Q: The target is a conserved domain protein from [Ruminococcus] torques, or possibly one domain of it: MYTDTKTVGRKFELKAIMDNTSAYVDIEVNGELVRVKGKLAEGETFVLDTAKLTAKVVDSDTGETIRNGLSQLDELVFPELNPGGNEVLVSVSSAVFTELTIRGRSR

The starting binder is an antibody Fv: VH: QVQLQQSGGGLVQPGGSMKIFCAASGFDFSKHSMDWVRQSPEKGLEWVAEIKNEYQDYETYYAESVKGRFTITRDDSKSRMSLQMNSLRAEDTGIYYCSGKIKDISYWGQGTTVTVSS VL: DIQLTQTPLSLPVSLGDQASISCRSSQSDVIVISINDLHWYLQKPGQSPKLLIYKVSKLHSGVPDRFSGSGSGTDFTLKISSVEAEDLGVYFCSQDLEGPTFGGGTKLEIK

Predicted structure:
Amino acid sequence: MYTDTKTVGRKFELKAIMDNTSAYVDIEVNGELVRVKGKLAEGETFVLDTAKLTAKVVDSDTGETIRNGLSQLDELVFPELNPGGNEVLVSVSSAVFTELTIRGRSR
Amino acid sequence: QVQLQQSGGGLVQPGGSMKIFCAASGFDFSKHSMDWVRQSPEKGLEWVAEIKNEYQDYETYYAESVKGRFTITRDDSKSRMSLQMNSLRAEDTGIYYCSGKIKDISYWGQGTTVTVSS
Amino acid sequence: DIQLTQTPLSLPVSLGDQASISCRSSQSDVIVISINDLHWYLQKPGQSPKLLIYKVSKLHSGVPDRFSGSGSGTDFTLKISSVEAEDLGVYFCSQDLEGPTFGGGTKLEIK
């Protein structure tokens, strides 16, 4: 359950091992589907930023951007979270799911 | 060998100020975020502040209990992190540890005691 | 924020006993599915915390194999198969996904 105190963007941070071009991880947020496809390695994090409308693959240790990640989205969908309860479902194909973090930023 | 060497600390009166330091070696300091964690009998281990690296624009984050009073800074050319503590209160008393995560392993300094007492 | 709750707070044992310590996570203002950055520390009096287990189940260098970690989701366990005198102290679980946070500690002590 995620409670949002401000109307600001979200970061979706995915860790998974996807070692071929047919691999994907599906993230469904309140019925809205985001498919992350292609390759993602151990030590890499796929970051979807709904405020900046960006997708990146970063080094999980340092945060350094390795590559632009927009081509790894099946569609350019940037899900919104509700202030109250949210339903999040994760499923995979040809991938090993490790972790999904969805956070809001509060300054 | 990753090493975090702390300095500073000691006794200070309520309302006073103090700065504590953490010197890093054995890794590329500029590529890693750094944290301060404190320990007291009442609250156990408590995260205090974090400063991100250059890839995350040196963003800083603070526990609510210290916001506006504490300032975390870093000097990558000296591989050093600092915590400036102002308007100190008795509840800030504790052992302060610097910490950093390098390739999934968290490393800790030896601890610096800060005592806020009249 | 991710809060970690340890049980028990105190665990009296005899040397040679098996010991088991639980850590449960709860979340606010962040959604985490499958926590893998869950770690275990041992702190002895006068010392800083020492890493025992990282990423749920991986033993840190030099840690005896009588220690093991397990768990998934929100429930995690540290086990000591046969407690030795050097194992006495306070055990903490920790996560470092969103600033490091810590469990309240479990004191392993002689009956």

Where do they meet?

A: Light-chain CDR-L1 runs along the target strand from Phe97 to Arg103, while the heavy chain meets the target loop from Asp61 to Glu64. Numbering is sequential along each chain, and residues without a chain label are the target's. All structures, and all verdicts on binding, are computed rather than measured.

Q: What does heavy-chain His32Tyr do?

A: The histidine only grazes Asp61 and Thr62. The mutation is predicted to be tolerated. Tyrosine packs against both and hydrogen-bonds to Asp61, without evident benefit, so the start remains the working design.

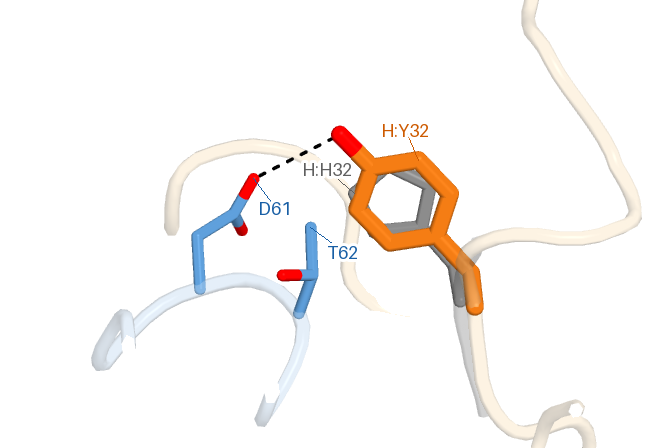
Heavy-chain His32Tyr beside Asp61 and Thr62, with the old side chain gray, the new one orange and target residues blue. Dashes in these pictures mark polar contacts in a single prediction; the discussion ignores those that don't recur across predictions.

Q: And heavy-chain Asp104Asn with light-chain Asp29Trp/Val32Thr/Asn36His?

A: Both aspartates are peripheral, the valine rests against Glu99 and Thr101, and the asparagine hydrogen-bonds to Thr98's backbone. Predicted affinity falls sharply. No reliable pose emerges to show why.

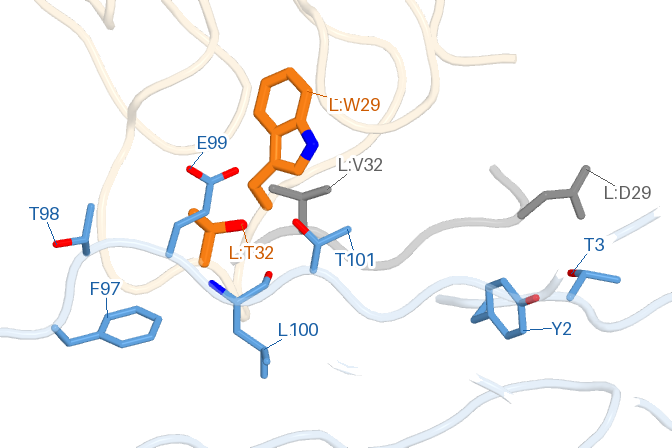
Light-chain Asp29Trp/Val32Thr, overlaid on the earlier pose, near Tyr2, Glu99 and Thr101.

Q: What about light-chain Asn36Thr alone?

A: It replaces that same partner of Thr98, and predicted affinity rises. Threonine packs against Thr98 and Glu99 and hydrogen-bonds to Glu99 through both backbone and side chain. Its compact, hydroxyl-bearing shape probably fits the strand more closely. This becomes the working design.

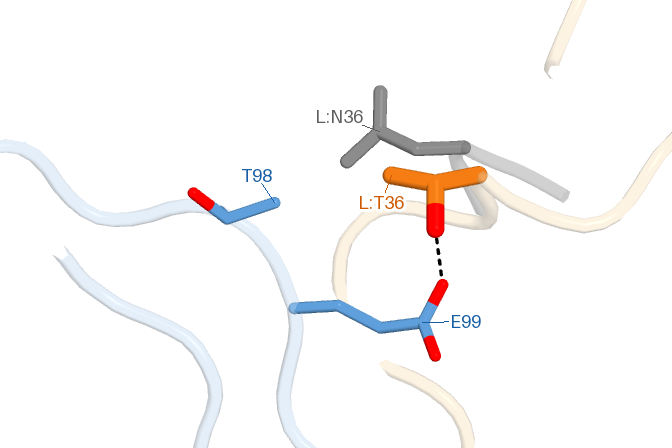
Light-chain Asn36Thr beside Thr98 and Glu99.

Q: How does light-chain Asp37Tyr/Gly99Asn fare?

A: The aspartate forms a salt bridge with Lys15 but lies near like-charged Glu99; the glycine has no steady contact. The pair is predicted to be damaging. Tyrosine hydrogen-bonds to Glu99, perhaps too little to repay losing the bridge and light-chain Thr36's backbone bond.

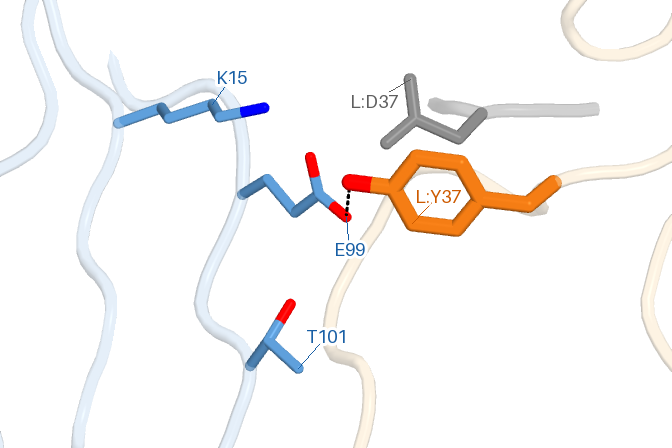
Light-chain Asp37Tyr among Lys15, Glu99 and Thr101.

Q: And light-chain Ile31Pro?

A: The isoleucine packs against Ile102, and their backbones hydrogen-bond. Predicted affinity decreases. Proline keeps the packing, but the bond disappears and the pose shifts, plausibly because proline lacks an amide hydrogen and suits strand pairing poorly.

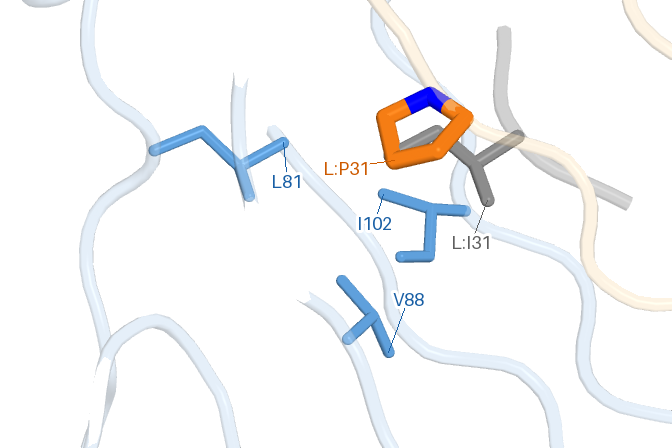
Light-chain Ile31Pro near Leu81, Val88 and Ile102.

Q: What of heavy-chain Tyr55His/Asp104Arg with light-chain Asp29Met/Ile31Tyr?

A: The original tyrosine covers Thr62 through Glu64, the isoleucine pairs with Ile102, and the aspartates make little contact. Predicted affinity falls steeply, with no trustworthy pose to interpret.

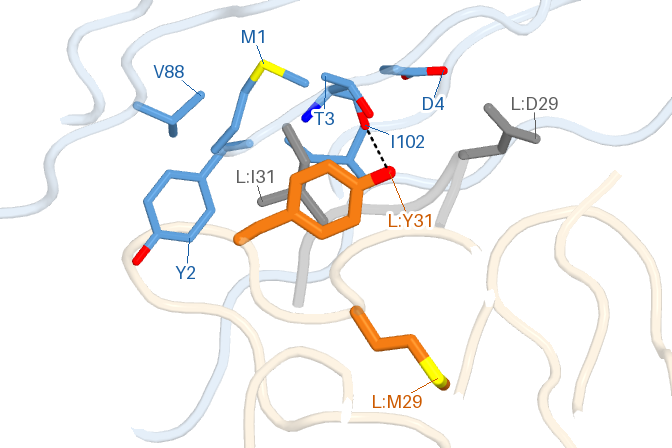
Light-chain Asp29Met/Ile31Tyr near Met1, Tyr2, Val88 and Ile102.

Q: And heavy-chain Tyr55Arg with light-chain Ile31Leu/Ser34Asp/Leu97Glu?

A: Besides that tyrosine and isoleucine, this replaces a serine touching Phe97 and Thr98 and a leucine against Arg103. It is predicted to be severely damaging. The pose is uncertain, and no single mutation can be blamed.

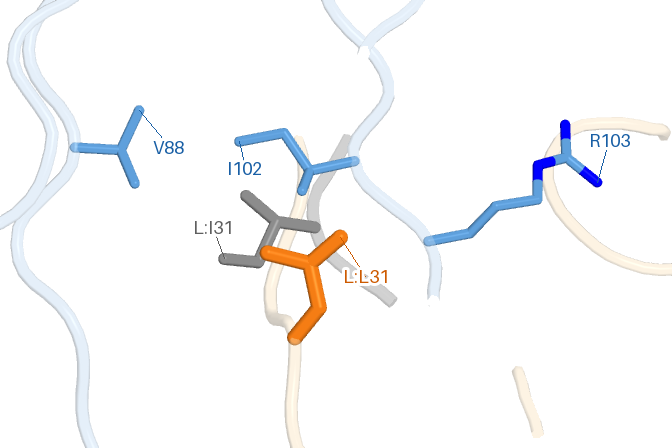
Light-chain Ile31Leu, overlaid on the earlier pose, near Val88, Ile102 and Arg103.

Q: What about heavy-chain Lys31Pro/Lys103Gly with light-chain Ile33Thr/Ser34Asn?

A: The lysines touch Thr62 and Asp61, respectively. The isoleucine nestles among Val88, Phe97 and Leu100, and the serine bonds to Thr98. Predicted affinity decreases greatly, leaving no dependable pose. Polar threonine may suit that hydrophobic patch poorly, though its effect is not isolated.

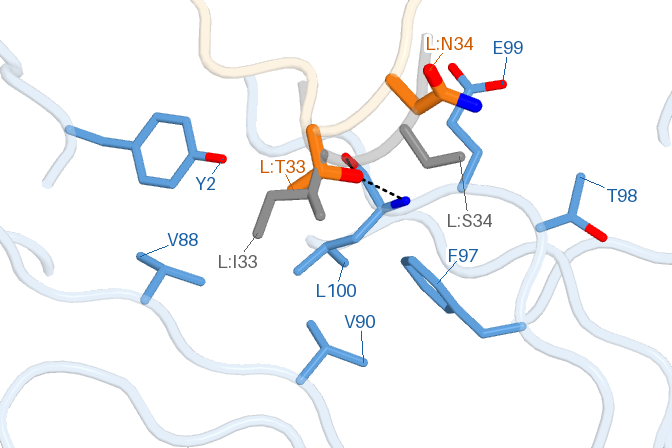
Light-chain Ile33Thr/Ser34Asn near Val88, Phe97, Thr98 and Leu100.

Q: And heavy-chain His32Ser/Ile102Asn with light-chain Asp29Ser/Ile35Leu?

A: All four original residues merely brush the target. Predicted affinity falls markedly. The pose shifts, light-chain Ser29 pairs with Asn86's backbone, and heavy-chain Tyr55 loses loop contacts. Peripheral residues may therefore help position the binder.

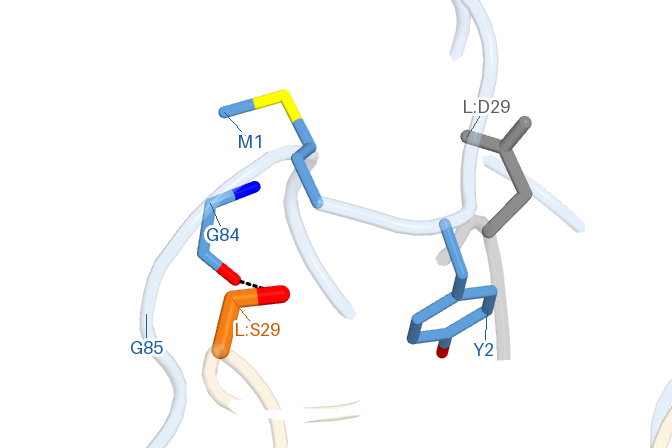
Light-chain Asp29Ser near Met1, Tyr2, Gly84 and Gly85, with the old binder overlaid on the new pose.

Q: How about light-chain Val30Ile/Ser34Asn/Ile35Pro/Gly99Asn?

A: The valine contacts Arg103, the serine Phe97 and Thr98; the isoleucine skims Glu99, and the glycine lacks a partner. The set is predicted to be advantageous and becomes the working design. Those contacts persist, light-chain Ile31 reaches Val88, and Arg107 forms a salt bridge with heavy-chain Glu50, albeit near positive heavy-chain Lys52. The gain may be indirect, and belongs to the group.

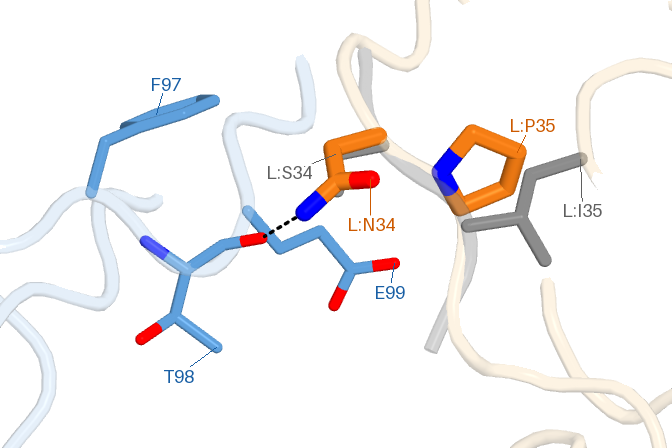
Light-chain Ser34Asn/Ile35Pro along Phe97, Thr98 and Glu99.

Q: What does heavy-chain Tyr55Val do?

A: The tyrosine lies across Thr62, Gly63 and Glu64, hydrogen-bonding to the glutamate. Predicted affinity holds about level. Valine touches only Glu64, but heavy-chain Lys31 gains a salt bridge there, possibly compensating. The working design keeps tyrosine.

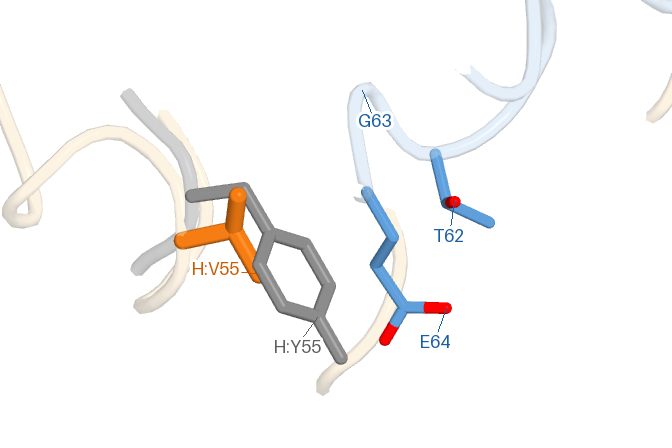
Heavy-chain Tyr55Val beside Thr62, Gly63 and Glu64.

Q: And heavy-chain Tyr55Val together with light-chain Asp37Tyr?

A: The heavy-chain tyrosine covers the same loop; the aspartate sits near Glu99, now without its Lys15 bridge. Predicted affinity increases, and both mutations join the working design. Valine behaves as before, while the new tyrosine hardly touches Glu99. Since valine alone is neutral, relief of charge repulsion seems likely. The earlier Asp37Tyr variant had a salt bridge to lose, which may explain the difference.

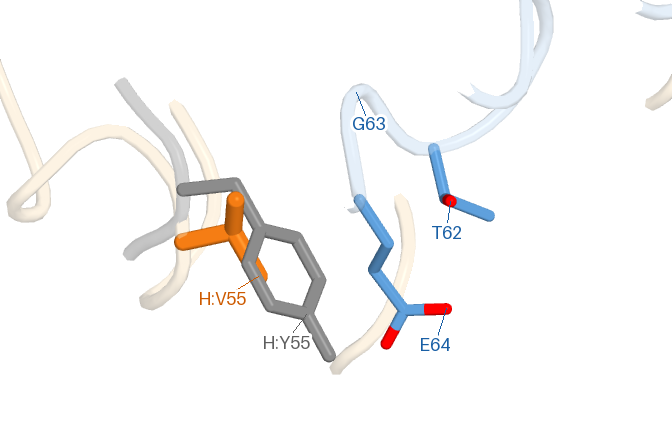
Heavy-chain Tyr55Val in the paired variant, near Thr62, Gly63 and Glu64.

Q: What about light-chain Ile33Val?

A: The isoleucine contacts Val88, Val90, Phe97 and Leu100, pairing with Leu100's backbone. Shortening it is predicted to be tolerated. Valine, also branched and hydrophobic, preserves all these contacts, which probably suffices. It is not carried forward.

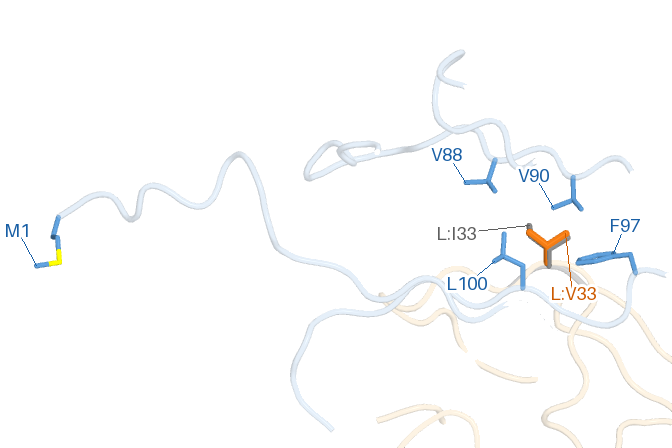
Light-chain Ile33Val among Val88, Val90, Phe97 and Leu100.

Q: And heavy-chain Val55Gly with light-chain Leu97Ile?

A: The valine leans on Glu64, and the leucine's backbone bonds to Arg103. Predicted affinity falls sharply. Isoleucine keeps that bond and reaches Thr101, but glycine scarcely meets Glu64, and CDR-L1 loses some packing against Val90 and Glu99. Both parts of the interface may loosen.

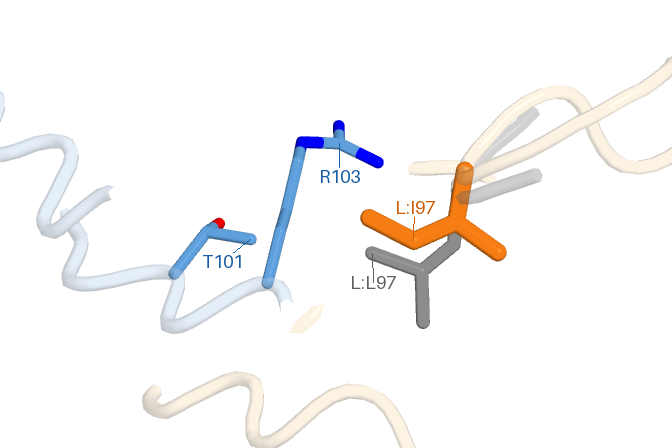
Light-chain Leu97Ile beside Thr101 and Arg103.

Q: How does heavy-chain His32Arg/Lys103His fare with light-chain Ile31Trp/Glu98Ser?

A: The original histidine grazes Asp61, which the lysine's backbone bonds to. The isoleucine contacts Val88 and Ile102, and the glutamate brushes Arg107. The variant is predicted to be damaging. Arginine gains a salt bridge to Asp61 and tryptophan packs more widely, so the contacts do not explain the loss.

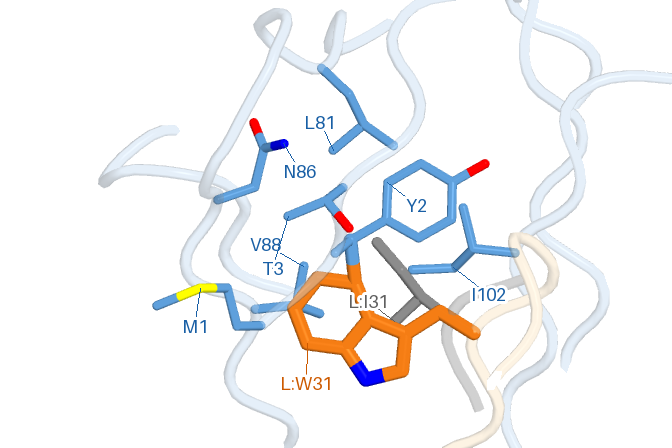
Light-chain Ile31Trp near Met1, Tyr2, Asn86, Val88 and Ile102.

Q: And heavy-chain Ile102Leu with light-chain Ile33Tyr/Tyr37Ser/Leu97Pro?

A: Light-chain Ile33 occupies the hydrophobic patch, light-chain Leu97 bonds to Arg103, and the others are marginal. Predicted affinity decreases steeply. The new tyrosine trades Val90 and Phe97 for Met1, Tyr2 and Ile102, while light-chain Ile31 loses its packing. The ring may be too bulky here.

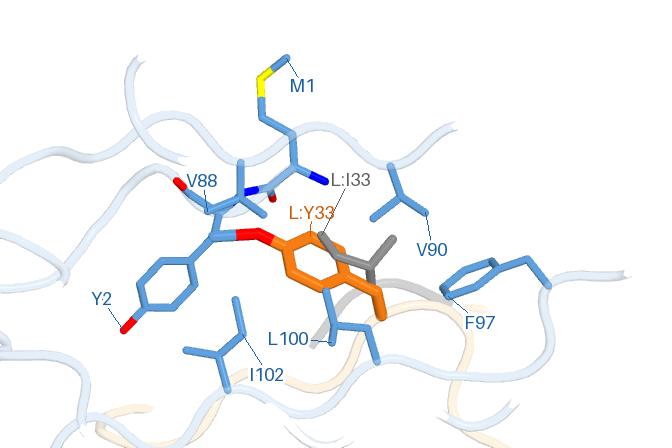
Light-chain Ile33Tyr near Tyr2, Val90, Phe97 and Ile102.

Q: What of heavy-chain Asn53Met with light-chain Tyr37Gly?

A: The asparagine hydrogen-bonds to Thr62's backbone, and the tyrosine skims Glu99. The pair is predicted to be strongly damaging. Methionine touches Thr62 without that bond, and glycine may make CDR-L1 floppier; either could be responsible.

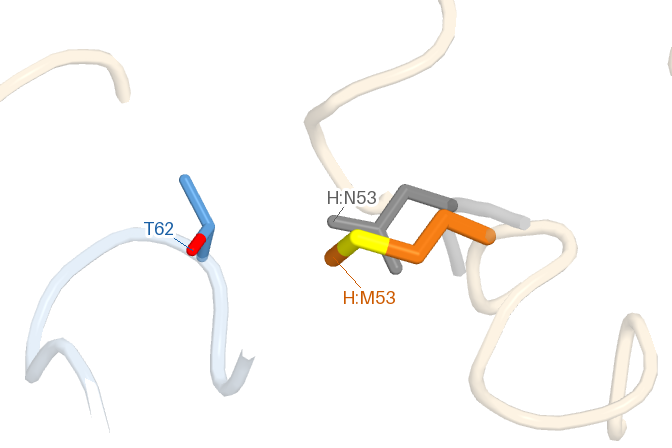
Heavy-chain Asn53Met beside Thr62.

Q: And heavy-chain Lys31Val with light-chain Val32Ile/Tyr37Arg/Pro100Met?

A: The lysine touches Thr62 and bridges to Glu64, the valine rests on Glu99, and the tyrosine and proline make glancing contacts. Predicted affinity falls. Isoleucine contacts Thr101 instead, the bridge vanishes, and arginine lands near positive Lys15, suggesting a poorer charge match.

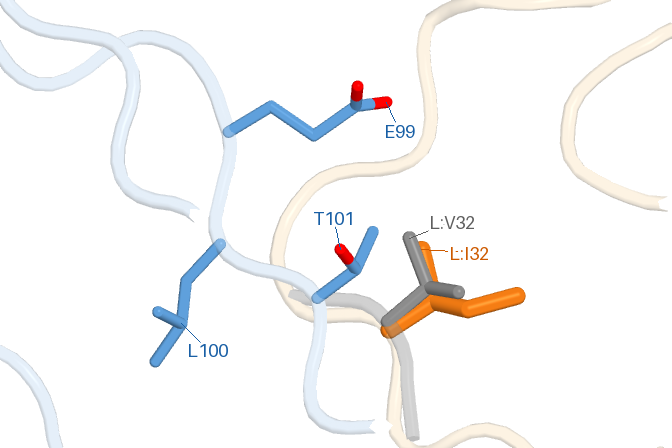
Light-chain Val32Ile along Glu99, Leu100 and Thr101.

Q: Which design comes out best?

A: The one carrying heavy-chain Tyr55Val and light-chain Val30Ile/Ser34Asn/Ile35Pro/Asn36Thr/Asp37Tyr/Gly99Asn. Its interface is confidently modelled, and its predicted affinity is far above the start's. Its sequence is: VH: QVQLQQSGGGLVQPGGSMKIFCAASGFDFSKHSMDWVRQSPEKGLEWVAEIKNEVQDYETYYAESVKGRFTITRDDSKSRMSLQMNSLRAEDTGIYYCSGKIKDISYWGQGTTVTVSS VL: DIQLTQTPLSLPVSLGDQASISCRSSQSDIIVINPTYLHWYLQKPGQSPKLLIYKVSKLHSGVPDRFSGSGSGTDFTLKISSVEAEDLGVYFCSQDLENPTFGGGTKLEIK

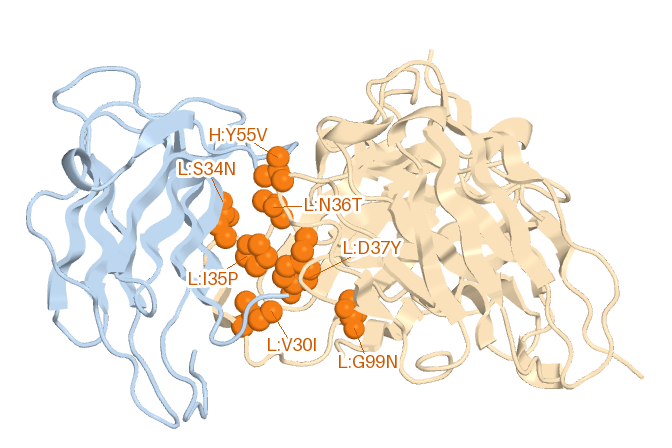
The whole final complex, with the target pale blue, the binder pale orange and mutated side chains as orange spheres.

Q: So what does this target want from a binder?

A: The predictions favor backbone pairing from light-chain positions 31 and 33 to Ile102 and Leu100, with branched hydrophobic side chains: isoleucine at 31, isoleucine or valine at 33. They also favor light-chain Thr36 bonding to Glu99, a small polar residue at light-chain 34, and tyrosine at light-chain 37 once aspartate there lacks a salt bridge. At the target loop, they favor keeping heavy-chain Lys31 and Asn53 for polar contacts, with valine or tyrosine at heavy-chain 55.

They disfavor proline at light-chain 31. Less certainly, because these mutations come in groups, they disfavor aromatics at light-chain 31 or 33, arginine near Lys15, and glycine at heavy-chain 55 or light-chain 37.